The target is the MshP protein of Photobacterium damselae subsp. damselae, or possibly one domain of it. Its site combines a helix face, a neighbouring loop and a long strand. The binder, a 65-residue miniprotein, lays its first helix against the target helix and pairs its first strand with the target strand.

Target sequence: MTKIGWSSQNTTTKEVLAERAWLTAHSANEVLLTQIFPLGQPHNSDETACKALLFKPQDWFNCEAKVSCESRKISHDHQQITEYKLSSTATCGSKNITMIRTQEVWARGVK

Starting binder: MEMKAALLAALALLLAKNGDDIELEIRDYENDDDDDDDDDDPPKLKSEYHIVASKNGVRFYPFDP

All structures and outcomes here are computed predictions of the interface, not measurements. Each candidate adds mutations to the parent sequence, the best binder so far, and is compared with it.

## Candidate 1: positions 4 and 18

With K4->L and N18->M, predicted affinity is far lower. In the parent, K4 forms a salt bridge with target E19, and N18 hydrogen-bonds to the backbone of target P38. Neither replacement can make these polar links, but no reliable bound structure emerges to show which loss matters.

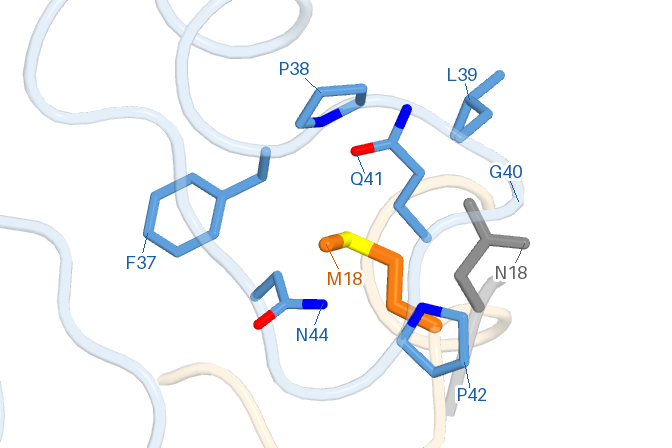
N18->M near target P38 and L39, with the old side chain gray, the new one orange and target residues blue. In every panel, a dashed line is a polar contact in that particular model; the text follows the consensus of the predictions, so the two can differ.

## Candidate 2: positions 11 and 28

L11->M and D28->I leave predicted affinity about unchanged. Methionine keeps leucine's packing on target E30 and L33 and adds H26. Isoleucine trades a salt bridge with target R101 for contact with W22 and Q103, so gains and losses may cancel.

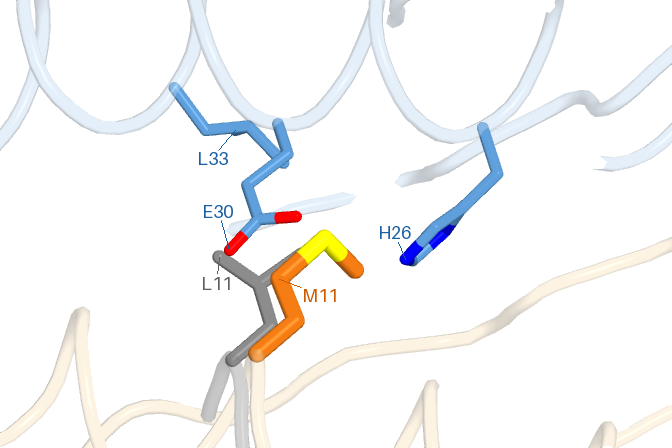
L11->M beside target H26, E30 and L33.

## Candidate 3: positions 7 and 27

The candidate with L7->Y and R27->P underperforms in silico. Tyrosine extends leucine's contact with target W22 to L23 and H26. Proline, however, loses both the salt bridge and the backbone hydrogen bond to target E104. Lacking an amide hydrogen, it plausibly disrupts the strand pairing.

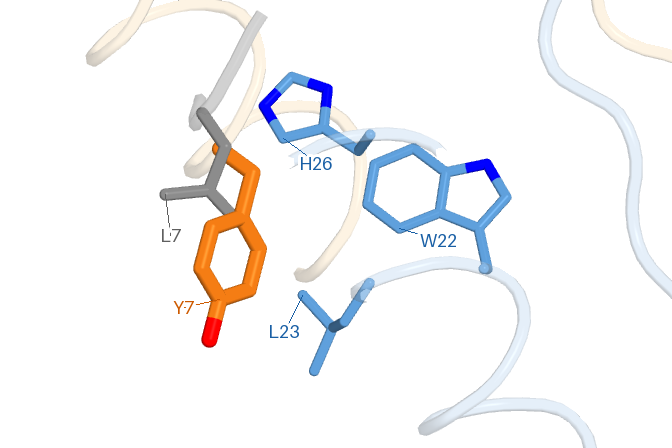
L7->Y beside target W22, L23 and H26.

## Candidate 4: positions 14 and 26

L14->I with I26->L is predicted to bind worse. Position 14 gives up its packing on target L39 and only grazes the target helix, while position 26 keeps target V105 but loses Q103. Both swaps preserve size and hydrophobicity, which suggests that side-chain shape matters.

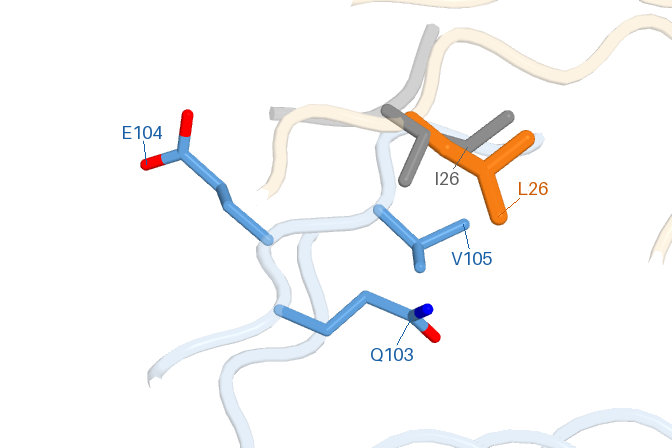
I26->L beside target Q103 and V105.

## Candidate 5: positions 7 and 23

L7->V and E23->F come out level with the parent in the prediction. Valine shifts from target W22 to H26. Phenylalanine loses the salt bridge to target R108 but keeps the backbone bond and packing there, and adds V110. Nonpolar contact may compensate for the lost charge pair.

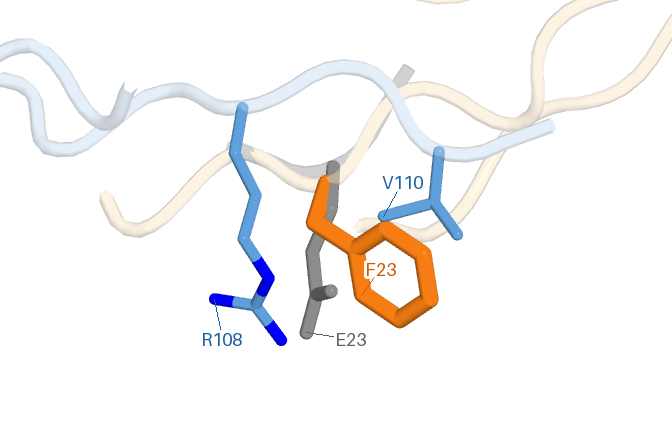
E23->F beside target R108 and V110.

## Candidate 6: positions 30 and 46

E30->T and K46->V make little difference to predicted binding. Threonine replaces the salt bridge to target R101 with a hydrogen bond and loses contact with M99. Binder D32 now pairs with that arginine, perhaps compensating. Position 46, marginal before, has no lasting target contact.

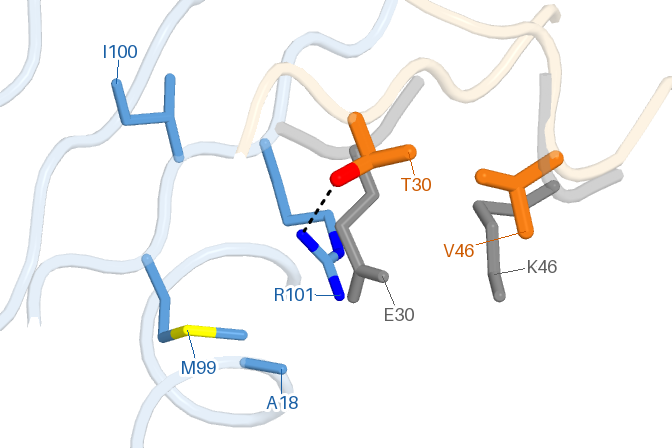
E30->T and K46->V, with target M99, I100 and R101.

## Candidate 7: positions 11 and 23

L11->R plus E23->D is expected to give a much weaker binder. Arginine adds hydrogen bonds to target H26 and Q103 and a salt bridge to target E30, but binder L15 loses its packing on target L33 and T34. A charge in this hydrophobic patch may be costly. Aspartate retains glutamate's contacts with target R108.

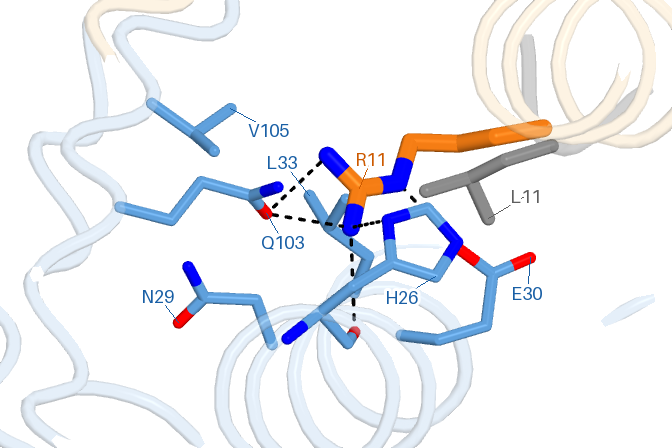
L11->R among target H26, E30, L33 and Q103.

## Candidate 8: positions 8 and 23

L8->T with E23->D falls far behind in the prediction. Position 8 skims the target before and after, and aspartate still pairs with target R108. Salt bridges from binder R27 and D34 disappear, but the contacts hardly explain so large a drop. Aspartate, a poor strand former shared with the previous candidate, is a suspect, though it is never tested alone.

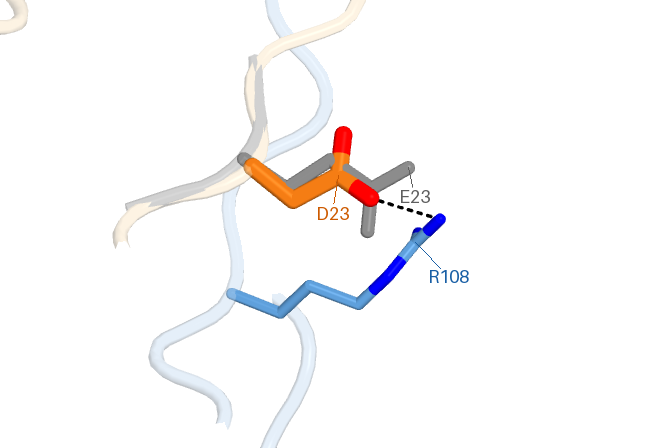
E23->D beside target R108.

## Candidate 9: positions 8 and 22

For L8->M and I22->F, predicted affinity is lower. Methionine now rests on target W22, and phenylalanine extends isoleucine's contact with target F37 to A107, R108 and G109. Meanwhile, binder L15 loses target T34, and binder R27 and D32 lose salt bridges. The added bulk may unsettle the surrounding fit.

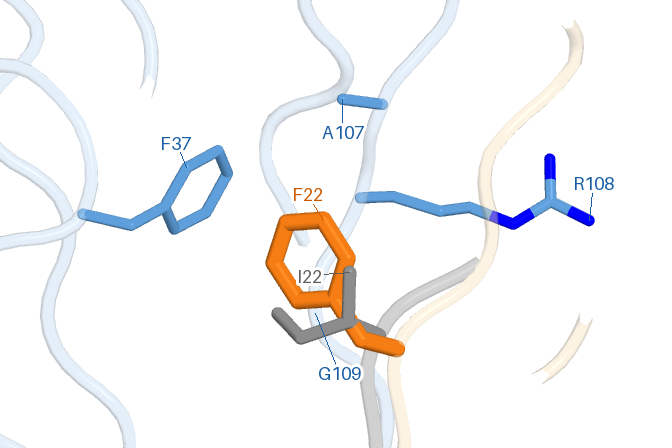
I22->F beside target F37, A107, R108 and G109.

## Candidate 10: positions 4 and 35

K4->R and D35->E perform much like the parent in silico. Both conserve charge. Arginine keeps lysine's salt bridge to target E19 and its packing on W22, while position 35 goes from no stable contact to brushing target N96.

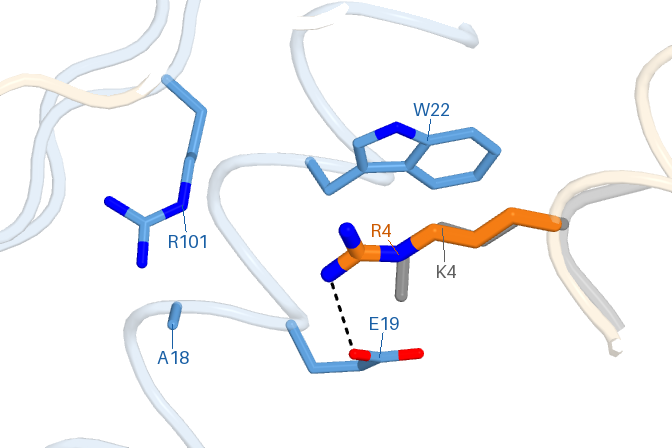
K4->R near target E19, W22 and R101.

## Candidate 11: positions 31 and 33

N31->Y and D33->P come out ahead in the prediction. Tyrosine keeps the backbone bond to target I100 and adds packing on it. Proline gives up a backbone bond to target T98 but lies against both T98 and I100. Covering the hydrophobic isoleucine probably helps, although the two contributions cannot be separated. This candidate becomes the parent sequence.

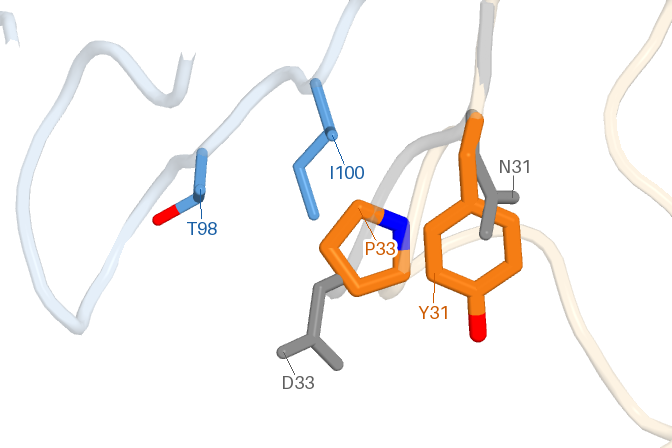
N31->Y and D33->P beside target T98 and I100.

## Candidate 12: positions 14 and 25

With L14->V and E25->L, predicted affinity holds steady. Position 14 makes only light contact in this parent, and valine merely grazes target L39. Leucine at 25 keeps the backbone bond to target W106 and exchanges the salt bridge to R108 for packing on the tryptophan, apparently an even trade.

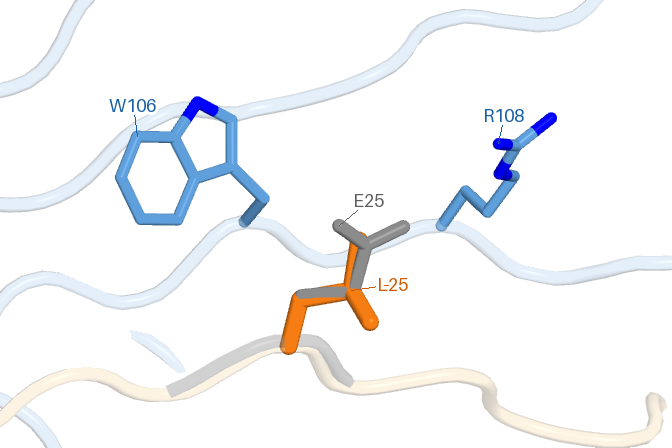
E25->L beside target W106 and R108.

## Candidate 13: positions 15 and 31

L15->P with Y31->V is predicted to bind far worse. No trustworthy complex is obtained, so the new contacts are unknown. In the parent, L15 lies on target L33 and T34, and Y31 covers target I100. Proline likely distorts the binder helix, though the smaller valine may also contribute.

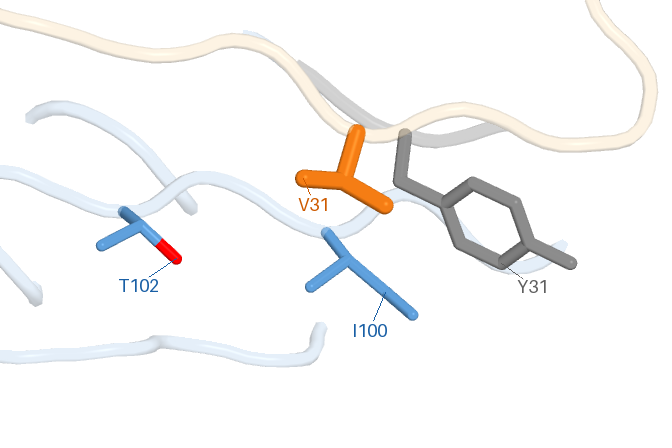
Y31->V near target I100 and T102.

## Candidate 14: positions 25 and 42

E25->L and P42->R neither raise nor lower predicted affinity appreciably. Leucine again swaps the salt bridge to target R108 for packing on W106. Position 42 makes no steady target contact with either residue, which strengthens the inference that the exchange at 25 is neutral.

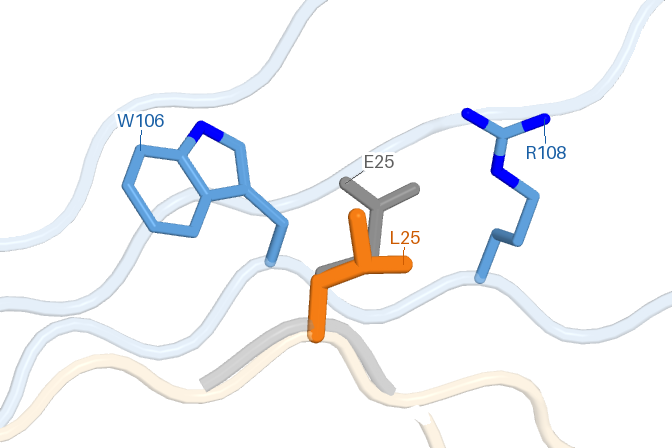
E25->L with target W106 and R108.

## Candidate 15: positions 29 and 33

Y29->L and P33->Y give what is expected to be a weaker binder. Position 29 keeps its contacts with target T102 and E104 but loses a hydrogen bond involving R101. Tyrosine at 33 touches target T98 without covering I100, and binder D32 loses target K14 and M99. Proline's rigidity may have been holding this loop in place.

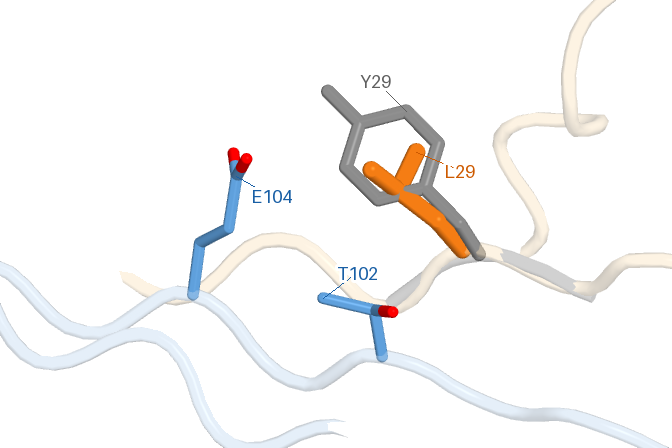
Y29->L beside target T102 and E104.

## Candidate 16: positions 14 and 25

The candidate with L14->Y and E25->R outperforms the parent in silico. Tyrosine packs against target T34 and L39, which leucine only brushed. Arginine lies on target W106, a ring suited to cations, but replaces the salt bridge to R108 with a nearby like charge. Leucine at 25 also reached W106 without a gain, so the benefit may come from the tyrosine or from arginine's particular chemistry; neither is isolated. Both mutations are kept.

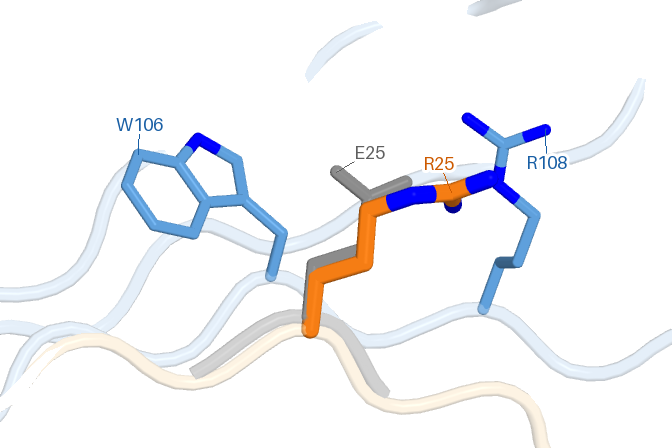
E25->R beside target W106 and R108.

## What the target wants

The best design overall carries L14->Y, E25->R, N31->Y and D33->P. Its interface is modelled with confidence, and it is predicted to bind better than the starting binder.

Final binder: MEMKAALLAALALYLAKNGDDIELRIRDYEYDPDDDDDDDDPPKLKSEYHIVASKNGVRFYPFDP

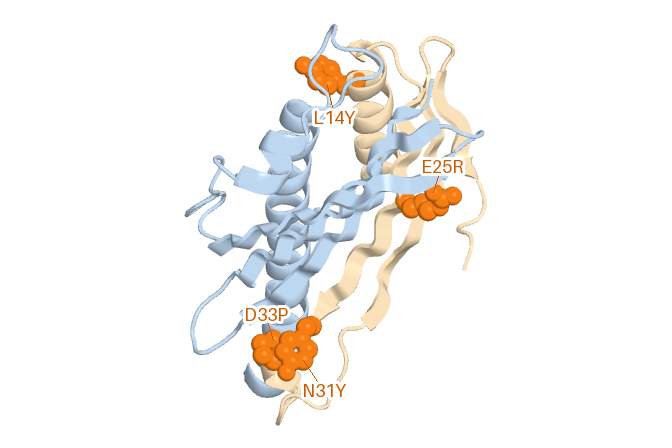
The final complex, with the target pale blue, the binder pale orange and side chains that differ from the start as orange spheres.

The predictions favor unbroken backbone pairing between binder positions 21 to 31 and the target strand from V110 to I100. Along it, they favor isoleucine at 22 and 26 against target F37 and V105, and tyrosine at 31 with proline at 33 over target I100. Position 23 accepts glutamate or phenylalanine beside target R108. Position 25 accepts glutamate, leucine or arginine, with arginine against target W106 in the best design.

On the binder helix, they favor a positive residue at 4 for target E19, hydrophobic residues at 11 and 15 against the target helix around L33, and tyrosine at 14 reaching target T34 and L39.

Because mutations come in pairs, the warnings are inferences. The predictions argue against proline at 15 or 27, arginine at 11, aspartate at 23, extra bulk at 8 and 22 together, and removing the polar side chains at both 4 and 18.